Q: The target is a DUF386 domain-containing protein from Bacillota: MVKGYMDALPQYSQVGIPAECIEKISEYVNSWELAALPCGKYVIDGERIYVSIQEYETKSYGDCRFETHKRYADIQCILQGREQIWVTEQPLLTPDTEYDPKADIRFWKAGKASLLDLHAGELVILLPGEAHKPCVRSGDVGKVKKAVFKIAL

The starting minibinder is: SELERQLAAYKKEFFGYYDQYEELARQARSASRRQRRRLQREARQVKRKMKELVRRIKAVREQIRAAQ

Co-folded model of the target and the binder:
Amino acid sequence: MVKGYMDALPQYSQVGIPAECIEKISEYVNSWELAALPCGKYVIDGERIYVSIQEYETKSYGDCRFETHKRYADIQCILQGREQIWVTEQPLLTPDTEYDPKADIRFWKAGKASLLDLHAGELVILLPGEAHKPCVRSGDVGKVKKAVFKIAL
Amino acid sequence: SELERQLAAYKKEFFGYYDQYEELARQARSASRRQRRRLQREARQVKRKMKELVRRIKAVREQIRAAQ
């Protein structure tokens, strides 16, 4: 998993996401003001690449869940606001649910994790199997606008 | 409020154009070369309308924020 910056996105072509996918996502970021897009799901390349534009209020740590994905990698980009995303390796977590192939998600019970404190303009890259607990408040509860790119690997 | 109704109307119009844009892209993938060029031109026109709505949505959101 890699923490980075949206304006450096082309530099992350060797972190486990195919370079052609990074190129398509970079072109999309350059052609749209993501923070201005209405919330919703947008196709970039068929079912291979899409982006979900989301807006929500952050929650307390205990109200958020650790999750993993199996089919898709995430690039989570903070567009507005501030969010903590706690990250860890799956073997350090206890299973909570079975994998749901429809939603491409599995939830995990709490375990040891590292904090990533993300501000607007920052991103995290999460490969399939990399456990993360997103939507955690950073200080006070606050509104976040986020782009989540999904890349089928 | 009136601004919130306007915002909702712009979002609805935006997604109307987005559906058109995606339909044109879908048709272009299976079209002949001549038809593909026509469909691509139409898609670009729809995309321009979508971008104009994004500007309007941004402006209305700023007005709502300023009124709070």
């Amino acid at each position: 998993m890699v923490k980075g910056y949206m304006d450096a996105l082309p530099q992350y072509s060797q972190v486990g996401i195919p370079a052609e996918c990074i190129e398509k996502i970079s072109e999309y970021v350059n052609s749209w003001e993501l923070a201005a897009l209405p919330c919703g799901k947008y196709v970039i390349d068929g079912e291979r690449i899409y982006v979900s534009i989301q807006e929500y209020e952050t929650k307390s740590y205990g109200d958020c869940r650790f999750e993993t994905h199996k089919r898709y990698a995430d690039i989570q980009c903070i567009l507005q606001g501030r969010e903590q995303i706690w990250v860890t390796e799956q073997p350090l977590l206890t299973p909570d649910t079975e994998y749901d192939p429809k939603a491409d998600i599995r939830f995990w019970k709490a375990g040891k994790a590292s904090l990533l404190d993300l501000h607007a303009g920052e991103l995290v890259i999460l490969l399939p199997g990399e456990a993360h607990k997103p939507c955690v408040r950073s200080g006070d509860v606050g509104k976040v606008k986020k782009a989540v790119f999904k890349i089928a690997l | 409020s009136e601004l919130e109704r306007q915002l909702a109307a712009y979002k609805k119009e935006f997604f109307g154009y987005y559906d058109q844009y995606e339909e044109l892209a879908r048709q272009a993938r299976s079209a002949s070369r001549r038809q593909r060029r026509r469909l691509q031109r139409e898609a670009r026109q729809v995309k321009r309308k979508m971008k104009e709505l994004v500007r309007r949505i941004k402006a209305v959101r700023e007005q709502i924020r300023a009124a709070q």

A: The structures are computed, and the effect of each substitution is inferred from the modelled interface rather than measured.

Q: What does Y18I do to the binder?

A: Predicted binding is greatly reduced. The binder's Y18 lies against the target's Y42 and hydrogen-bonds to the backbone of target V43, whereas the mutant finds no reliable placement. Isoleucine has neither ring nor hydroxyl, so it probably fills neither role.

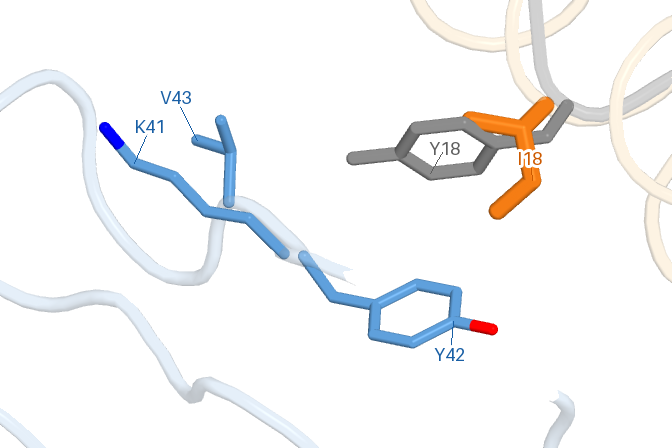
Y18I laid onto the earlier pose near target K41, Y42 and V43, with the old side chain gray, the new one orange and target residues blue. Each close-up shows one of several predicted models, with close polar atoms joined by dashes; some don't hold up in repeat predictions, and the text doesn't count them.

Q: What about V46A/R61T?

A: This mutant comes out ahead in the prediction and becomes the working design. Position 46 has no lasting target contact either way. R61 hydrogen-bonds to the backbone of target A36 but sits near the like-charged target K145. Threonine gives up both, and binder I57 now meets target P38. Relief of repulsion may help, though neither substitution is tested alone.

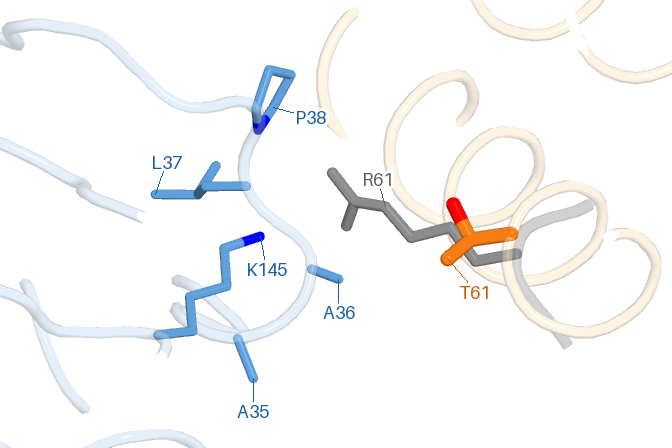
R61T near target A36, P38 and K145.

Q: And F15H, in the first helix?

A: It falls far behind in the prediction. F15 rests on the target's P38 and Y42, and with histidine no convincing complex forms. That nonpolar surface probably suits a smaller, more polar ring poorly.

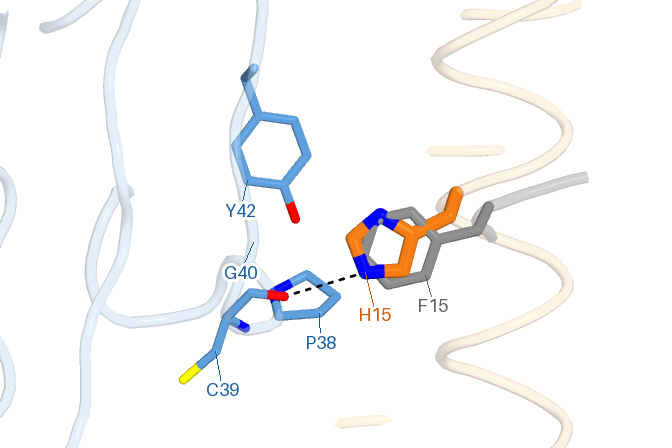
F15H beside target P38, G40 and Y42.

Q: How does F14Y/V54D fare?

A: Predicted binding is sharply reduced, with no dependable pose. F14 covers target L37, P38 and Y42, while V54 touches target W32 and A36. A hydroxyl or a charge could be costly to bury there, but the two effects cannot be separated.

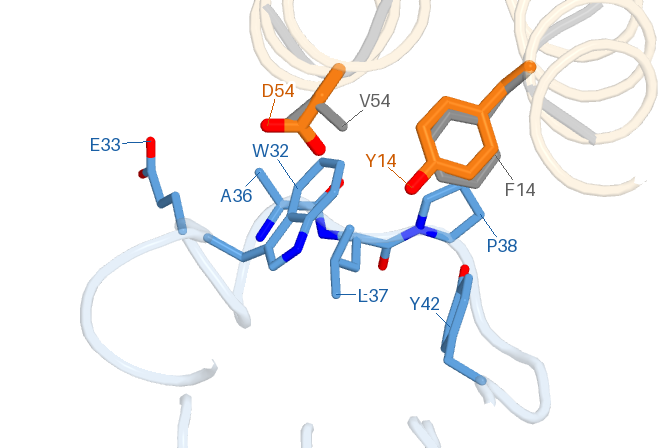
F14Y/V54D laid onto the earlier pose near target W32, A36, L37, P38 and Y42.

Q: What happens with K51R/I57E, both in the second helix?

A: The mutant comes out well behind in the prediction. K51 hydrogen-bonds to the backbone of target S31 and lies along target W32, but arginine keeps neither contact. Glutamate only grazes target P38, where isoleucine packs. The binder shifts, bringing its Y18 to target Y28 and W32 while its K11 and F15 leave P38. Either substitution could be responsible.

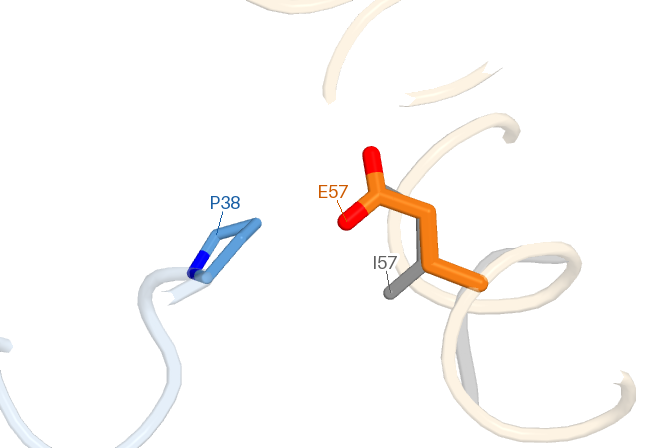
I57E near target P38, with the old binder laid onto the new pose.

Q: And K51R/K58E?

A: Predicted binding is again much reduced, and the binder has no settled position. Besides altering K51, this turns K58, a salt-bridge partner of target E33, into a like charge. Repulsion is plausible, but its share is unknown.

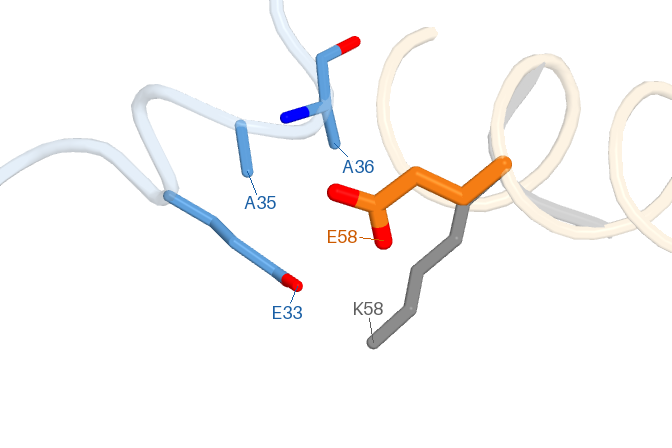
K58E laid onto the earlier pose near target E33, A35 and A36.

Q: What does A59D do?

A: It comes out behind in the prediction. Neither side chain holds a target contact, so the contacts do not explain this. Aspartate may be less comfortable in the helix than alanine.

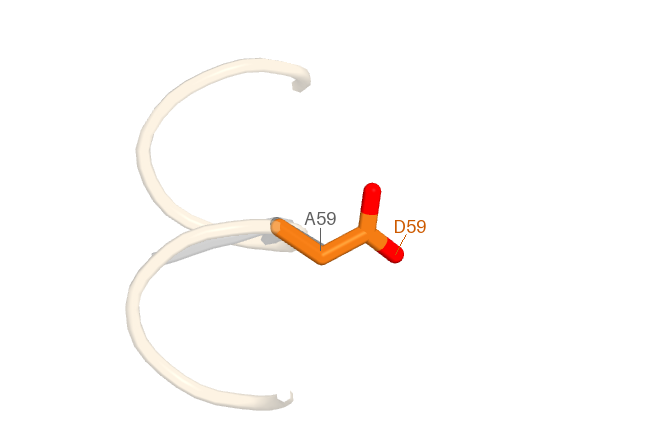
A59D, with no target residue close enough to draw.

Q: How about Y18F/M50V?

A: Predicted binding is reduced by a wide margin. F18 touches target Y42 and W32 but lacks the bond to the target's V43 backbone. V50 still meets W32, as methionine does, and binder Y21 joins it. However, binder K51 and V54 leave W32, and K51 loses its bond to target S31.

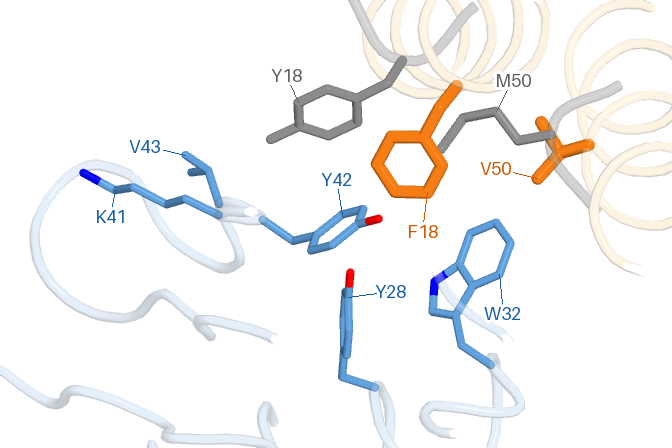
Y18F/M50V among target Y28, W32, Y42 and V43.

Q: And Y18F alone?

A: This mutant is behind in the prediction too, though less severely. The ring stays on target Y42 without the V43 bond, which suggests the hydroxyl matters. Binder K11 loses target P38 and binder F15 loses Y42, while binder I57 gains target A36. The paired mutant's larger drop implies that M50V adds a cost there.

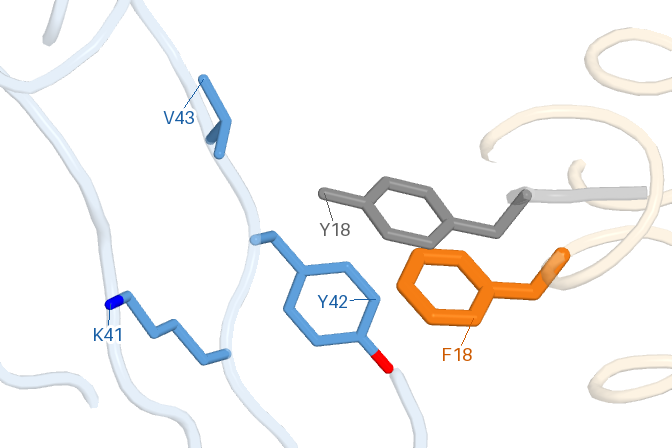
Y18F beside target K41, Y42 and V43.

Q: What comes of K47R/I57K?

A: A large reduction in predicted binding, with no trustworthy pose. In the working design, K47 lies against target W32 and I57 against target P38. A charge may suit the proline contact poorly, or arginine may fit the tryptophan differently.

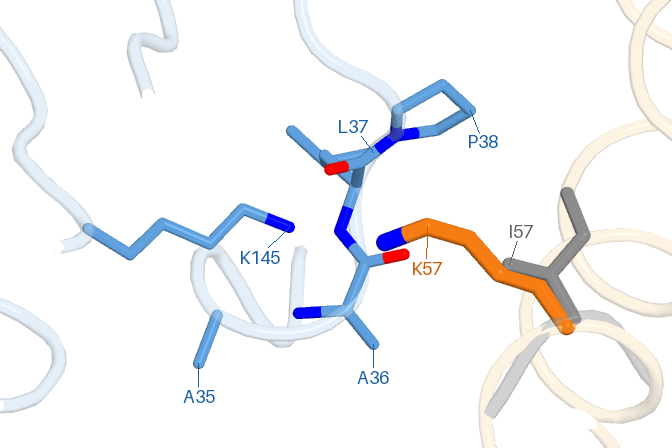
I57K laid onto the earlier pose near target A36, P38 and K145.

Q: And K51Y/I57V?

A: The prediction puts it far behind and gives no clear docking arrangement. Tyrosine replaces the flexible lysine that bonds to target S31, and valine shortens the side chain reaching target P38. Neither can be singled out.

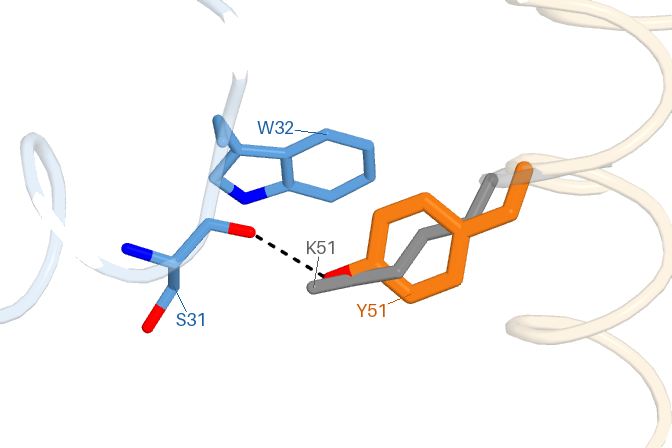
K51Y near target S31 and W32.

Q: What about K51Q by itself?

A: Predicted binding is strongly reduced. Glutamine keeps neither of lysine's contacts with target S31 and W32. The binder moves, its F15 reaching target G40 and its Y18 reaching target Y28 and W32, while its K11 and F15 lose target P38 and its V54 loses W32. This pose seems to depend on lysine in particular.

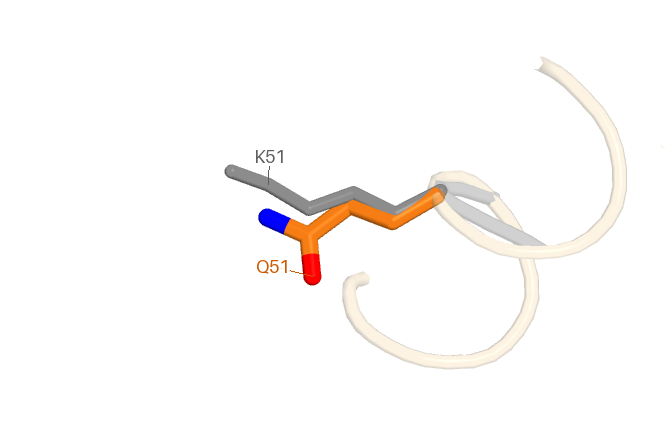
K51Q with the old binder laid onto the new pose and no target residue close enough to draw.

Q: How does E22M fare?

A: Predicted binding is improved, and the working design now carries E22M along with V46A/R61T. Glutamate only brushes target V43, whereas methionine lightly touches target Y28, W32, V43 and I44, a hydrophobic patch that probably prefers an uncharged neighbour.

The pose shifts as well. Binder Y18 gains a hydrogen bond to target Y28, K11 bonds to the target's C39 backbone, and F15 moves onto target G40. Binder K11 and F15 leave target P38, and K51 loses its bond to target S31. K51Q shows a similar shift, so the movement alone does not explain the gain.

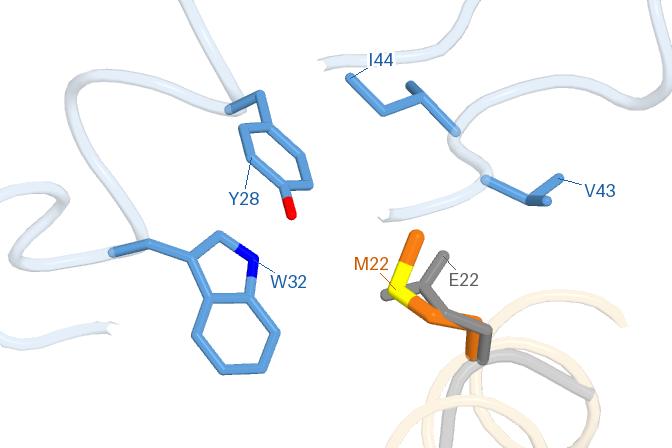
E22M near target Y28, W32, V43 and I44, with the old binder laid onto the new pose.

Q: What does F15H do in this background?

A: It lands far behind in the prediction, without a credible pose. F15 now lies on target G40 and Y42, and histidine again seems too polar a replacement.

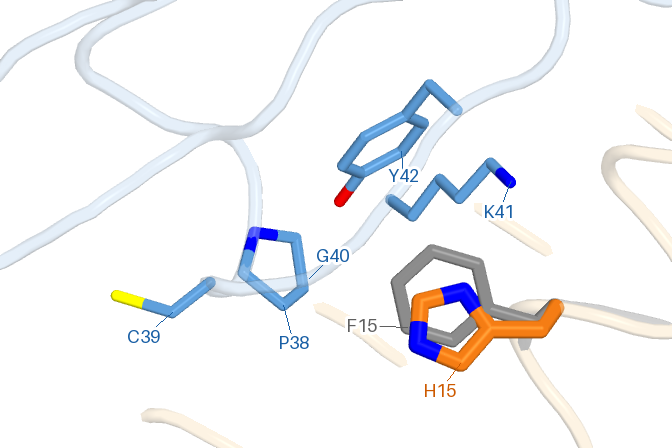
F15H laid onto the earlier pose near target G40 and Y42.

Q: And F15H/E62R?

A: Predicted binding is heavily reduced, and placement is again uncertain. E62 has no regular target contact. F15H alone causes a large loss, and arginine does not make up for it.

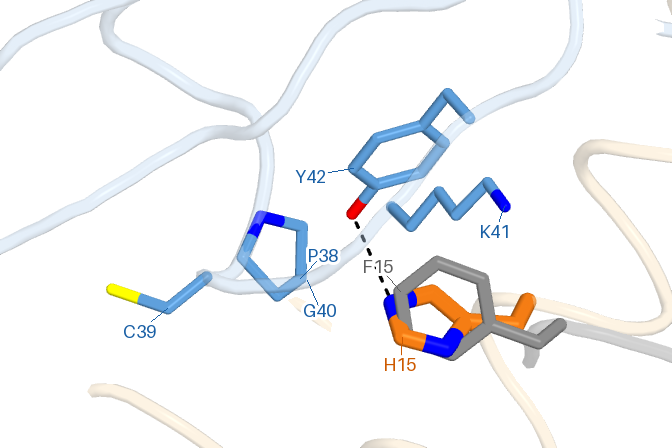
F15H beside target P38, G40 and Y42.

Q: What happens with F15S/Y18W?

A: This mutant comes out a long way behind in the prediction. The binder slides, and S15 bonds to the target's V43 backbone instead of covering target G40 and Y42. W18 meets target E27, Y28, S31 and I44 but makes neither of tyrosine's hydrogen bonds. Binder F14 trades target P38 for W32 and L37, while binder Y21 and K47 leave W32. The new contacts apparently cannot replace the old, and the blame cannot be divided.

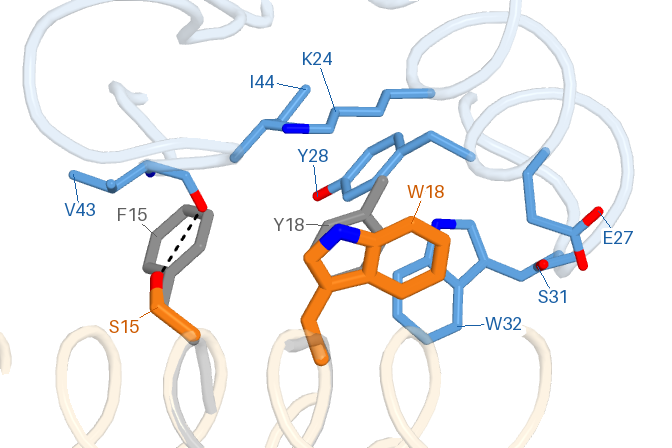
F15S/Y18W near target E27, Y28, S31, V43 and I44, with the old binder laid onto the new pose.

Q: And Y18F on the current working design?

A: Predicted binding is greatly reduced. The ring still sits against target Y28, W32 and Y42, but the hydrogen bonds to Y28 and the V43 backbone are gone. A new salt bridge from binder R29 to target E27 does not compensate. The hydroxyl now has two partners, which may be why removing it costs more than before.

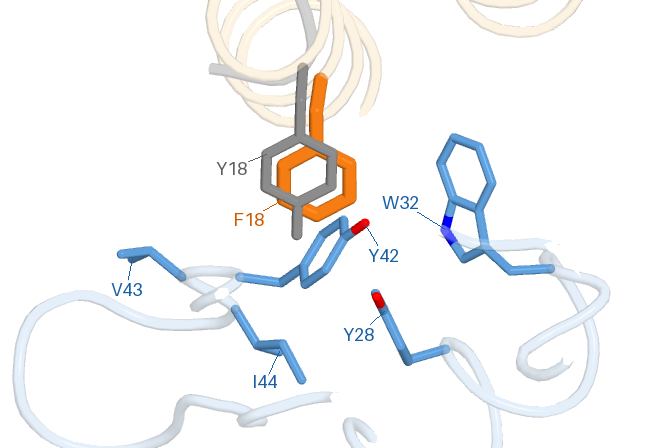
Y18F among target Y28, W32, Y42 and V43.

Q: Which design is best overall?

A: E22M/V46A/R61T, which has a confidently modelled interface and comes out far ahead of the start in the prediction: SELERQLAAYKKEFFGYYDQYMELARQARSASRRQRRRLQREARQAKRKMKELVRRIKAVTEQIRAAQ

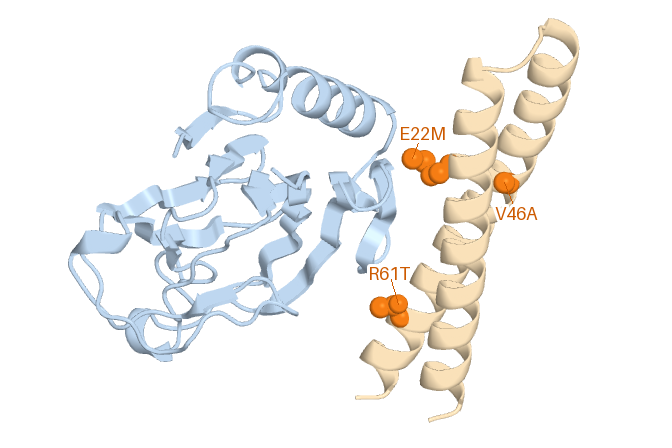
The whole final complex, with the target pale blue, the binder pale orange and side chains that differ from the start as orange spheres.

Q: What does this target want from a binder?

A: The predictions favor nonpolar coverage of the target's Y28, W32, P38 and Y42, anchored by hydrogen bonds. The clearest preferences are tyrosine at binder position 18, bonding to target Y28 and the V43 backbone, and phenylalanine at 15, over target G40 and Y42. Methionine is favored over glutamate at 22, beside the hydrophobic patch.

Binder F14 and V54 cover target P38, binder Y21, K47 and M50 surround target W32, and binder K11 bonds to the target's C39 backbone, though none is tested alone. Lysine at 51 is preferred in the earlier pose and is untested in the final one.

The predictions argue against losing the Y18 hydroxyl, placing histidine at 15 or placing aspartate at 59. More tentatively, since the evidence comes from paired substitutions, they disfavor charges at 54 and 57 and a positive side chain near the target's K145.